# Nanobody mutants against RuvC from Fokinia

Target, the crossover junction endodeoxyribonuclease RuvC from Fokinia (possibly one domain of it): MTYHVIGIDPGLRTTGWAILVKDKQNRNIHHAASGIIQSTNYQDDAERLYHIFAQLKEVIKYFSIDFAAIENTYVNKNAKTSIRLAQTRTAAMLACREHDISIKEYQAKTIKKRISGNGNADKETIMQYICLHLDIKIEEISPKIVMDQSDAIAIALCCISEID

Starting nanobody: EVQLVESGGGLVQPGGSLRLSCTTSTSLADLQVVGWYRQAPGKQRELVASINFFGFKNYADSMKGRFTISRDNARNTVFLEMNNLTTEDTAVYYCNAIGSDEGGDVAFYWGQGTQVTVSS

Folding the sequences together gives this model.
């Protein structure tokens, strides 16, 4: 039996997504796919948010996801930025709920600590631990979209590592 | 535009085997995932198997052990070997792929499908 987890990294310009698969018997975790959804060049927020929602629905439907993991990013300095990130996160959550997927939320420090043992680890350190956990060599995650989606991969990995 | 062309479908008796082929119009190295879905009459389309850029093979639980996905990068072709077929495997089998469009946005590509019919 396997579990499929999607990690979602909501962003202002792009939303990252990553899908990991865990084999329950041998506990191996594999990268299945990852990518981005562009949030650019939309006339208004409704169109932008609908695009994110619609594309995430297609990804979730394509892979038959069991659990979703979303980074819980609260306040930052800019109120407009905070609102736009919350809107993006909501679109992602709605896409998950339409497919009746359990949603788990994680703080950035929790994700980093679970992956590397250090809640303040930098991005390169997190990528090294991602490669270790997924049994992938760094050269194999070359410029195929995977390298640019390390945050979404980390979010998914944090979640799927809890599943036994 | 990425085009996917399936072949190898047909009629087979229970317990038999078939090999499906999917040839892509672009290099397999440019696609993140290539795989097979199937849709039986009155049912939703479901994953059968996929293979990603790293070579990781993902199978639906019910197909594990009977079906094998593989690829030939030189011929831009992905294969599905289906063994010990039962009438419940009767469906249209679609090749599909995940890549990126010109803007970097996720893109999904689908073939026309090939019919597999398992009956005595």
């Amino acid at each position: 039996m396997t579990y499929h987890v999607i990690g979602i990294d909501p962003g202002l310009r792009t939303t990252g997504w990553a899908i990991l698969v865990k084999d329950k018997q041998n506990r191996n975790i594999h990268h299945a796919a990852s990518g981005i959804i562009q949030s650019t060049n939309y006339q208004d927020d409704a169109e932008r948010l609908y695009h994110i929602f619609a594309q995430l629905k297609e990804v979730i439907k394509y892979f038959s996801i069991d659990f979703a993991a979303i980074e819980n990013t609260y306040v930052n300095k800019n109120a407009k930025t905070s609102i736009r990130l919350a809107q993006t996160r909501t679109a992602a959550m709605l896409a998950c709920r339409e497919h009746d997927i359990s949603i788990k939320e994680y703080q950035a420090k929790t994700i980093k600590k679970r992956i590397s043992g250090n809640g303040n680890a930098d991005k390169e350190t997190i990528m090294q631990y991602i490669c270790l956990h997924l049994d992938i060599k760094i050269e194999e995650i070359s410029p195929k979209i995977v390298m640019d989606q390390s945050d979404a991969i980390a979010i998914a990995l944090c979640c799927i590592s809890e599943i036994d | 535009e990425v085009q996917l062309v399936e072949s190898g479908g047909g009629l087979v008796q229970p317990g038999g085997s078939l090999r499906l082929s999917c040839t892509t119009s672009t290099s397999l190295a440019d696609l993140q995932v290539v795989g097979w879905y199937r849709q039986a009459p009155g049912k939703q389309r479901e994953l059968v198997a996929s293979i990603n850029f790293f070579g990781f093979k993902n199978y639906a639980d019910s197909m594990k052990g009977r079906f094998t996905i593989s690829r030939d990068n030189a011929r831009n072709t992905v294969f599905l070997e289906m063994n010990n077929l039962t009438t419940e495997d009767t469906a249209v089998y679609y090749c599909n792929a995940i890549g990126s469009d010109e803007g970097g946005d996720v893109a999904f590509y689908w073939g026309q499908g090939t019919q597999v019919t398992v009956s005595s």

The site spans the target's strands, around Trp17 and His30 to Gln38, and its helical stretch from His51 to Phe63. At the start, the binder's CDR1 and CDR2 lie mainly against the strands, while CDR3 reaches both elements. Numbering is sequential along each chain, and every mutation is in the binder. All structures are computed, and each effect comes from comparing predicted interfaces rather than from measurement.

## CDR2 and CDR3 along the strands and helix

The first mutant combines F54Y, F56Y and G103R. Binder Phe54 packs on target His31, Ile136, Glu140 and Ile141, Phe56 rests on target Val21, His30 and Ala32, and the Gly103 backbone hydrogen-bonds to target Gln38. The complex is likely tighter than with the starting design, making this the current lead. Both tyrosines touch less, but Arg103 adds packing on target Gln38 and a hydrogen bond to the target Thr40 backbone. Its reach may explain the gain, though no mutation is isolated.

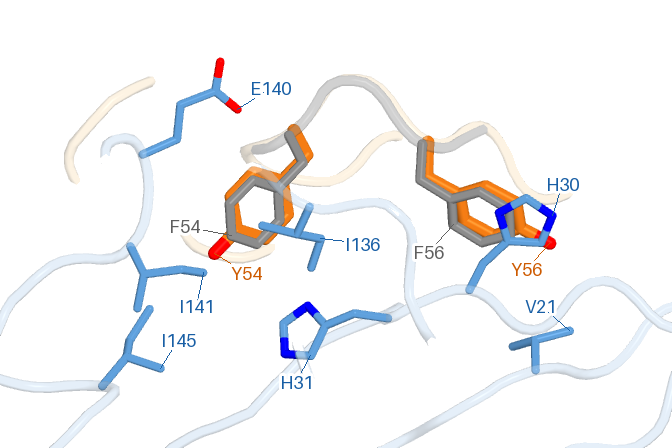
F54Y and F56Y near target Val21, His30, His31, Ile136 and Ile141, with old side chains gray, new ones orange and target residues blue. Each close-up shows one of several predicted models, with close polar atoms joined by dashes; a bond that most other predictions lack is treated as absent in the text.

Next come D105W and F108L. Binder Asp105 hydrogen-bonds to target His51 and the Gln38 backbone, while Phe108 lies on target Glu58, Val59 and Tyr62. At a first look, the pair seems to hurt predicted binding badly. No reliable pose emerges to explain why, although a bulky indole could not accept hydrogen bonds as the carboxylate does.

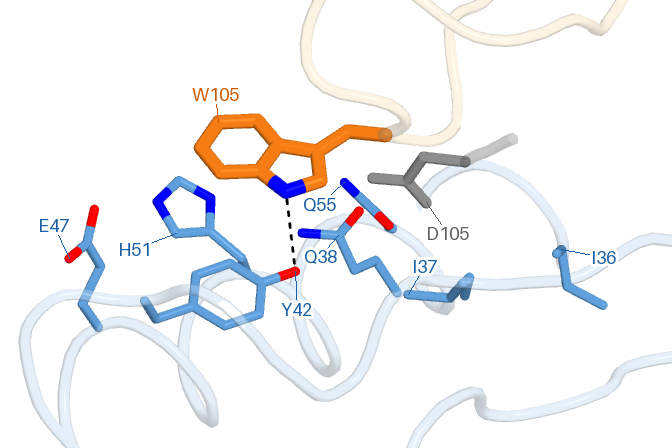
D105W beside target Ile37, Gln38 and His51.

Y54T and N58E alter CDR2, where Tyr54 packs on target His31, Ile136 and Ile141 and Asn58 grazes target His4. Adding them should make binding tighter, and both enter the current lead. Thr54 has no lasting contact, but binder Phe53 now meets target His31, and Glu58 packs against and hydrogen-bonds to target His4. A longer acidic side chain plausibly suits that histidine, and the ring at 54 appears dispensable.

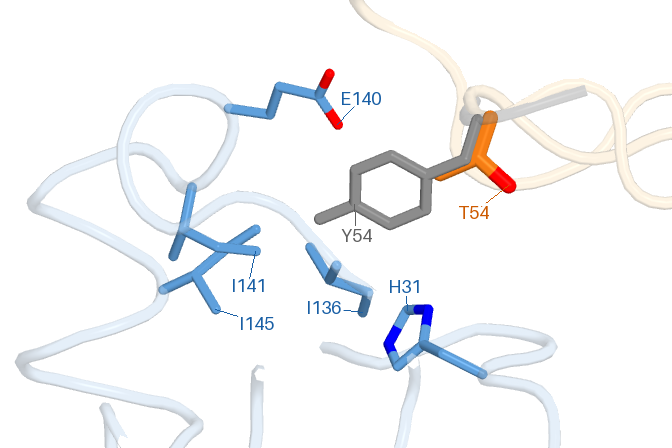
Y54T near target His31, Ile136 and Ile141.

Another mutant carries Q32P, F53V, E58D and V106Q. Binder Gln32 hydrogen-bonds to the target Ser34 backbone, Phe53 touches target His31 and Ile145, and Glu58 holds target His4. Val106 packs on target Trp17, Gln55 and Val59, its backbone bonding to target Ile36 and Gln55. This complex is likely looser than with the current lead. Asp58 keeps its partner, but Pro32 loses its bond and Val53 disengages. Gln106 hydrogen-bonds to target Trp17 and Gln55, which may not repay the lost backbone pairing.

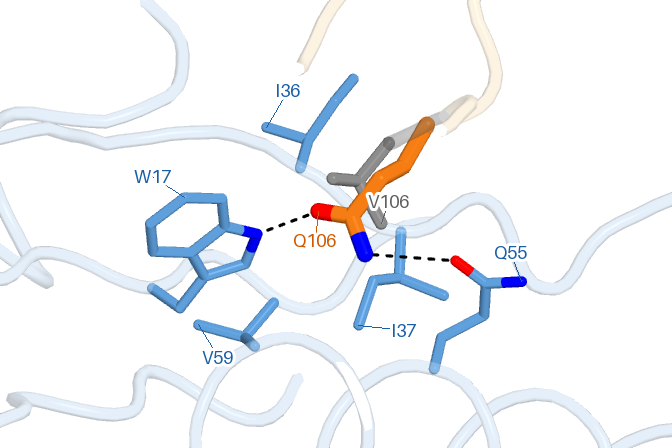
V106Q among target Trp17, Ile36, Ile37, Gln55 and Val59.

Y56K and F108L replace two rings, Tyr56 on target Val21 and His30, and Phe108 on target Glu58 and Val59. In the prediction, the pair seems to hurt binding severely. The binder finds no dependable placement, so contacts offer no explanation and neither mutation can be singled out.

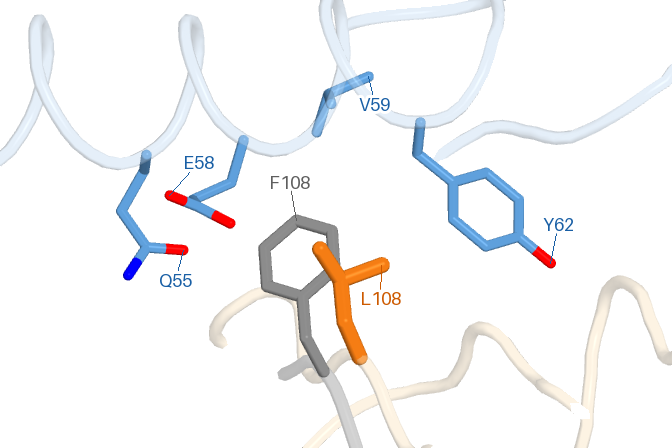
F108L beside target Gln55, Glu58, Val59 and Tyr62.

## CDR1 and the surface from Ser34 to Phe63

Q32R, G35A and I98T come together. Binder Gln32 bonds to the target Ser34 backbone, Gly35 skims target Tyr62, and Ile98 packs on target Tyr62 and Phe63. These mutations should make binding much weaker. Arg32 keeps the bond and Ala35 adds little, while Thr98 scarcely reaches the rings. The pose shifts, breaking binder Tyr37's bond to the target Tyr62 backbone and Val106's pairing with target Ile36. Threonine may be too small and polar for this aromatic patch.

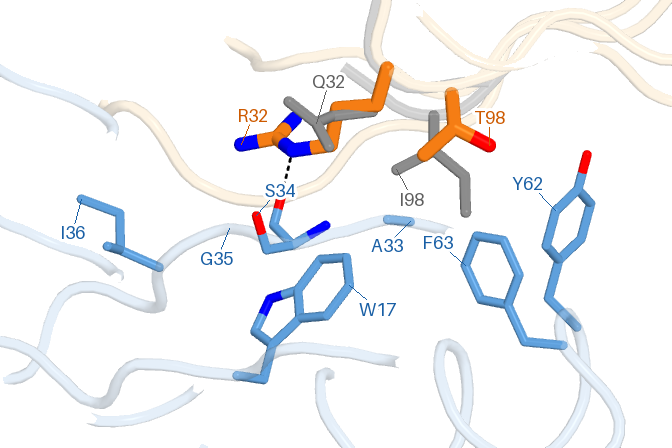
Q32R and I98T near target Ser34, Tyr62 and Phe63.

The next set is Q32E, N52T, K57T and R103W. Binder Gln32 bonds to the backbone of target Ser34, and Asn52 to that of target His31 and Ala32. Lys57 has no regular partner, and Arg103 lies on target Gln38. The complex is likely far looser than with the current lead. Glu32 retains its bond and Thr57 stays free, but Thr52 merely packs on target Ala32, and Trp103 keeps only its backbone bond to target Gln38. Losing the asparagine amide, which suits an exposed strand backbone, is one plausible cost.

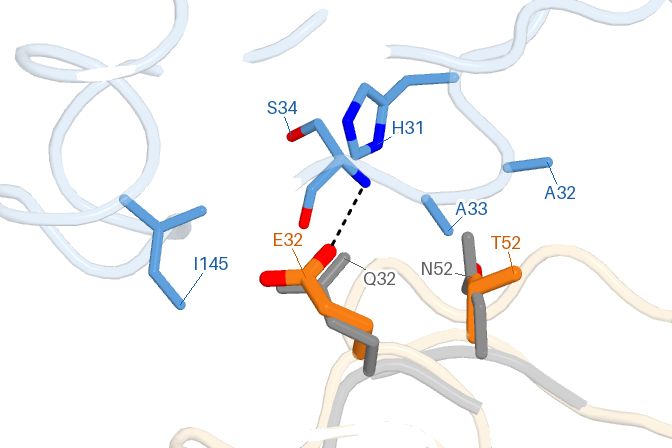
Q32E and N52T beside target His31, Ala32, Ala33 and Ser34.

R103G and F108L change Arg103, packed on target Gln38, and Phe108, packed on target Glu58 and Val59. The pair looks very damaging to predicted binding. Gly103 retains just the backbone bond, Leu108 settles on target Glu58 and Tyr62, and binder Val106 loses its pairing with target Ile36 and its packing on Gln55. CDR3 may be less well seated, through either mutation or both.

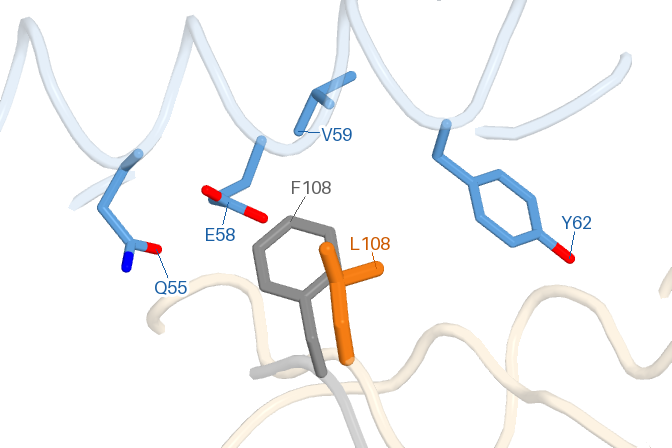
F108L against target Glu58, Val59 and Tyr62.

E58D, N96D and I98T follow. Binder Glu58 engages target His4, Asn96 hydrogen-bonds to target Tyr62, and Ile98 covers target Tyr62 and Phe63. Adding the trio should weaken binding greatly. Yet Asp58 and Asp96 keep their hydrogen bonds, Thr98 still packs on both rings, and little goes beyond some packing on target His4. The contacts do not account for so large a drop, though extra polarity beside the rings might contribute.

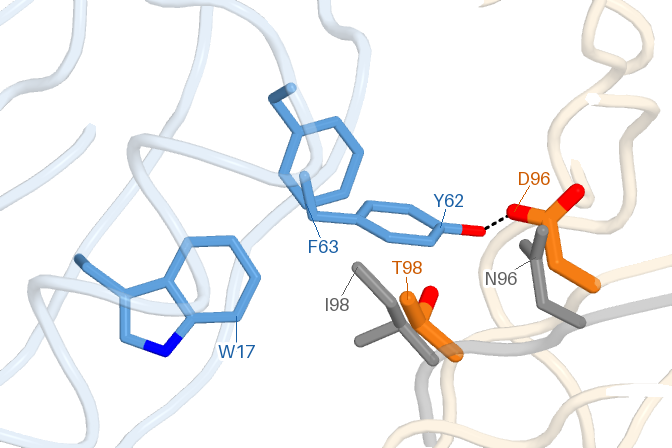
N96D and I98T near target Trp17, Tyr62 and Phe63.

In CDR1, V33T and G35W replace Val33, which packs on target Phe63, and Gly35, which brushes target Tyr62. The resulting complex is likely looser than with the current lead. Thr33 hydrogen-bonds to the target Ala32 backbone, and Trp35 covers target Tyr62 and Phe63. Binder Ile98 leaves those rings for target Trp17, and Tyr37 loses its hydrogen bond, so the indole may be displacing useful contacts.

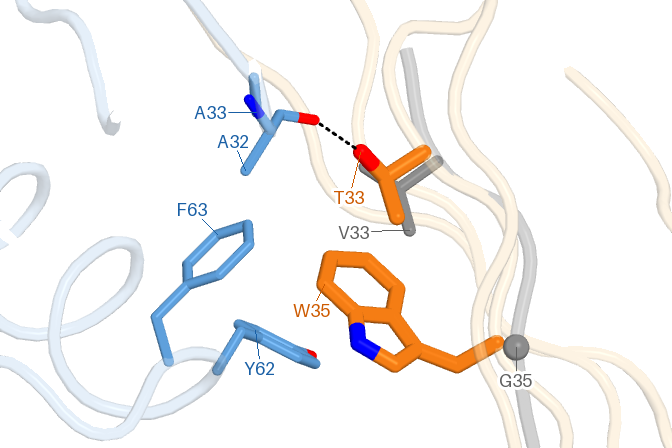
V33T and G35W near target Ala32, Ala33, Tyr62 and Phe63.

N52I and I98M change Asn52, bonded to the backbone of target His31 and Ala32, and Ile98, on target Tyr62 and Phe63. Together they seem to hurt predicted binding. Met98 extends to target Trp17 while keeping both rings, but Ile52 only packs on target Ala32, and binder Val106 unpairs from target Ile36. As with Thr52, the missing amide may matter.

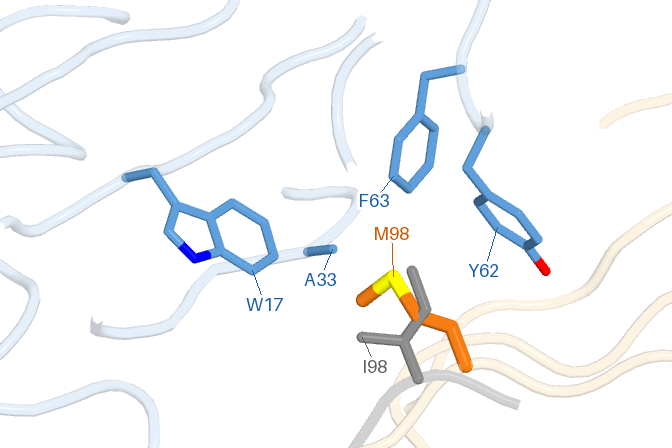
I98M among target Trp17, Tyr62 and Phe63.

Q32G, E58R, N96S and G104S span all three loops. Binder Gln32, Glu58 and Asn96 hydrogen-bond to target Ser34, His4 and Tyr62 respectively, while Gly104 lightly touches target Ile36 and Gln38. The set should make binding far weaker. Ser96 and Ser104 behave much as before, and Arg58 still bonds to target His4 while reaching target Phe63. Gly32 loses contact, and binder Val33 comes off target Phe63, so a loosened CDR1 or the charge reversal could be responsible.

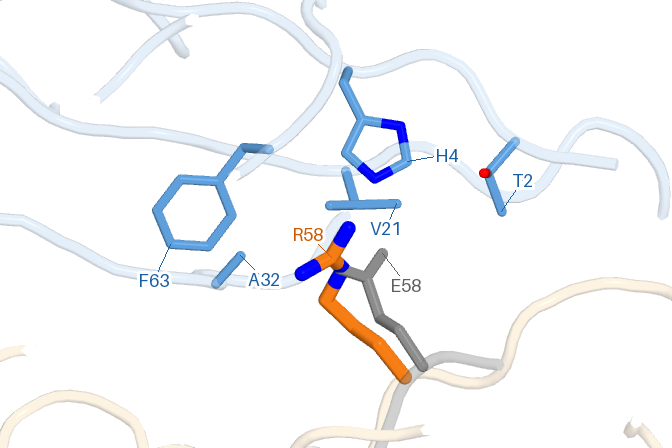
E58R near target His4 and Phe63.

## CDR3 between Trp17 and the helix

I98W and V106L enlarge Ile98, on target Tyr62 and Phe63, and Val106, on target Trp17, Gln55 and Val59. The complex is likely much looser than with the current lead. Trp98 adds target Trp17 and Ala33, and Leu106 keeps the packing but not the backbone pairing with target Ile36. Binder Tyr37 and Asp105 also lose hydrogen bonds, to target Tyr62 and His51. The combined bulk may crowd the loop out of position.

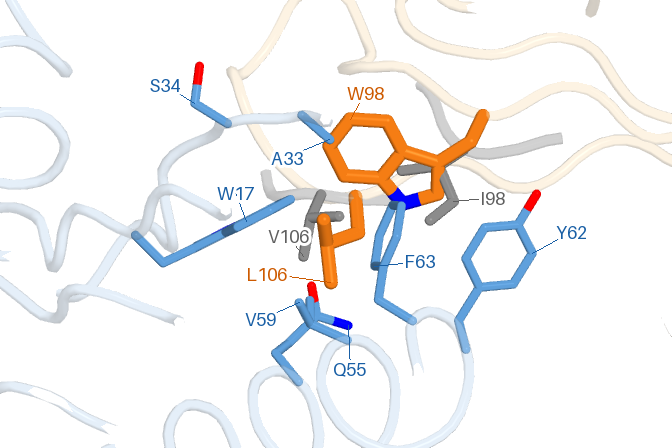
I98W and V106L among target Trp17, Gln55, Val59, Tyr62 and Phe63.

Next are F53R, I98F, S100L and F108L. Binder Phe53 touches target His31 and Ile145, Ile98 sits on target Tyr62 and Phe63, Ser100 has no settled contact, and Phe108 lies on target Glu58 and Val59. The combination seems to help predicted binding and becomes the current lead. Phe98 spans target Trp17, Tyr62 and Phe63, Leu100 adds packing on Trp17, and Leu108 moves to Tyr62. Better hydrophobic coverage probably outweighs Arg53 disengaging and binder Tyr37 leaving target Tyr62. Leu108, present in three much poorer mutants, is evidently acceptable in this company.

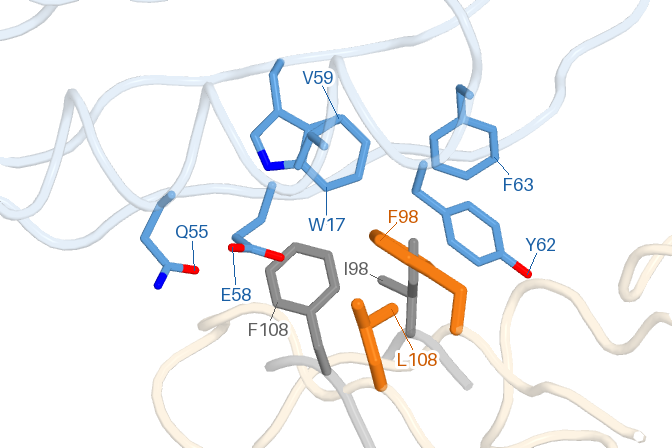
I98F and F108L against target Trp17, Glu58, Val59, Tyr62 and Phe63.

## CDR1 and the flanking contacts

Q32E, V33A and K57I are tested on this background. Binder Gln32 packs on target Ala33 and bonds to the Ser34 backbone, Val33 touches target Tyr62 and Phe63, and Lys57 is unengaged. Adding them should make binding much weaker. Glu32 and Ala33 of the binder now only graze the target, Ile57 finds no partner, and Leu100 slips off target Trp17. Alanine is probably too short to reach the rings well.

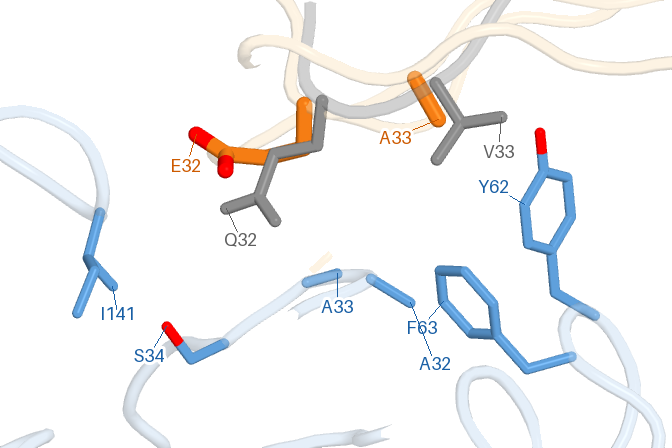
Q32E and V33A near target Ala33, Ser34, Tyr62 and Phe63.

D30S joins Q32E and V33A in another mutant. Binder Asp30 has no stable contact, while Gln32 and Val33 hold the target strand and rings as before. The complex is likely far looser than with the current lead. Ser30 stays free, positions 32 and 33 again lose their grip, and binder Arg103 drops a hydrogen bond to target Tyr42. The repeat implicates the shared pair without separating its members.

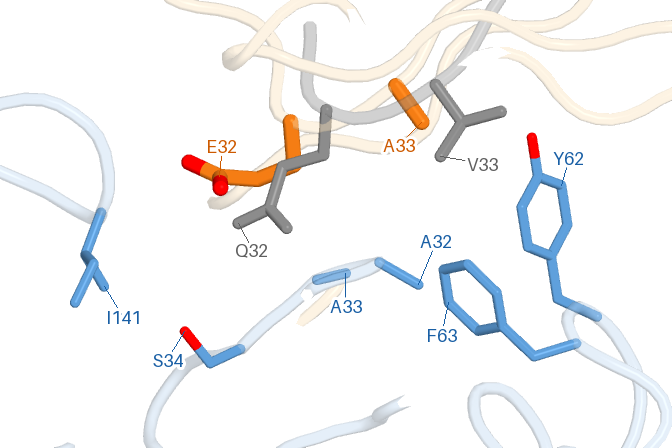
Q32E and V33A beside target Ala32, Ala33, Ser34 and Tyr62.

Y56L, E58S and V106H replace Tyr56 on target Val21 and His30, Glu58 at target His4, and Val106 on target Gln55 and Glu58. The set appears to hurt predicted binding heavily. No trustworthy pose results, leaving the cause unresolved.

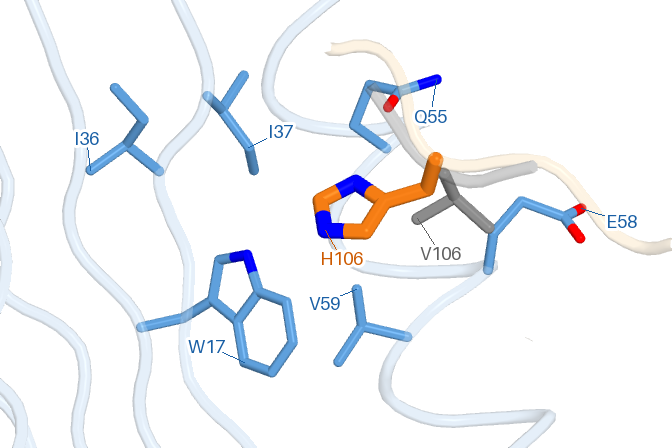
V106H near target Trp17, Ile36, Gln55, Glu58 and Val59.

## The complex as a whole

The best design carries F53R, F54T, F56Y, N58E, I98F, S100L, G103R and F108L. It is predicted to bind far better than the start, with a confidently modelled interface.

Final nanobody: EVQLVESGGGLVQPGGSLRLSCTTSTSLADLQVVGWYRQAPGKQRELVASINRTGYKEYADSMKGRFTISRDNARNTVFLEMNNLTTEDTAVYYCNAFGLDERGDVALYWGQGTQVTVSS

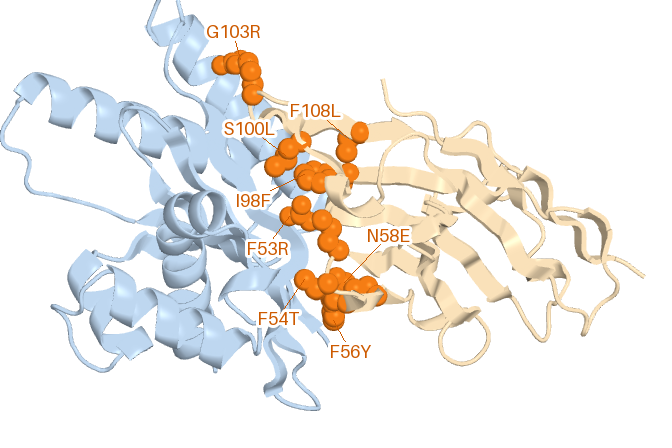
The whole final complex, with the target pale blue, the binder pale orange and side chains that differ from the start as orange spheres.

The predictions favor hydrophobic coverage of target Trp17, Tyr62 and Phe63, supplied by binder Phe98, Val33, Leu100 and Leu108, with Asn96 hydrogen-bonding to Tyr62. Compact Val106 suits the target helix at Gln55 and Glu58. Along the target strands, they favor amides at binder 32 and 52 to bond with the backbone, and a ring at 56 over target Val21 and His30. Binder Glu58, Asp105 and Arg103 provide polar contacts to target His4, His51 and Tyr42, while positions 53 and 54 need no ring.

Since every mutation came with others, the cautions are inferences. The predictions disfavor threonine at binder 98, tryptophan at 35, 98 or 105, larger side chains at 106, removal of the amide at 52 or the ring at 56, and Q32E paired with V33A.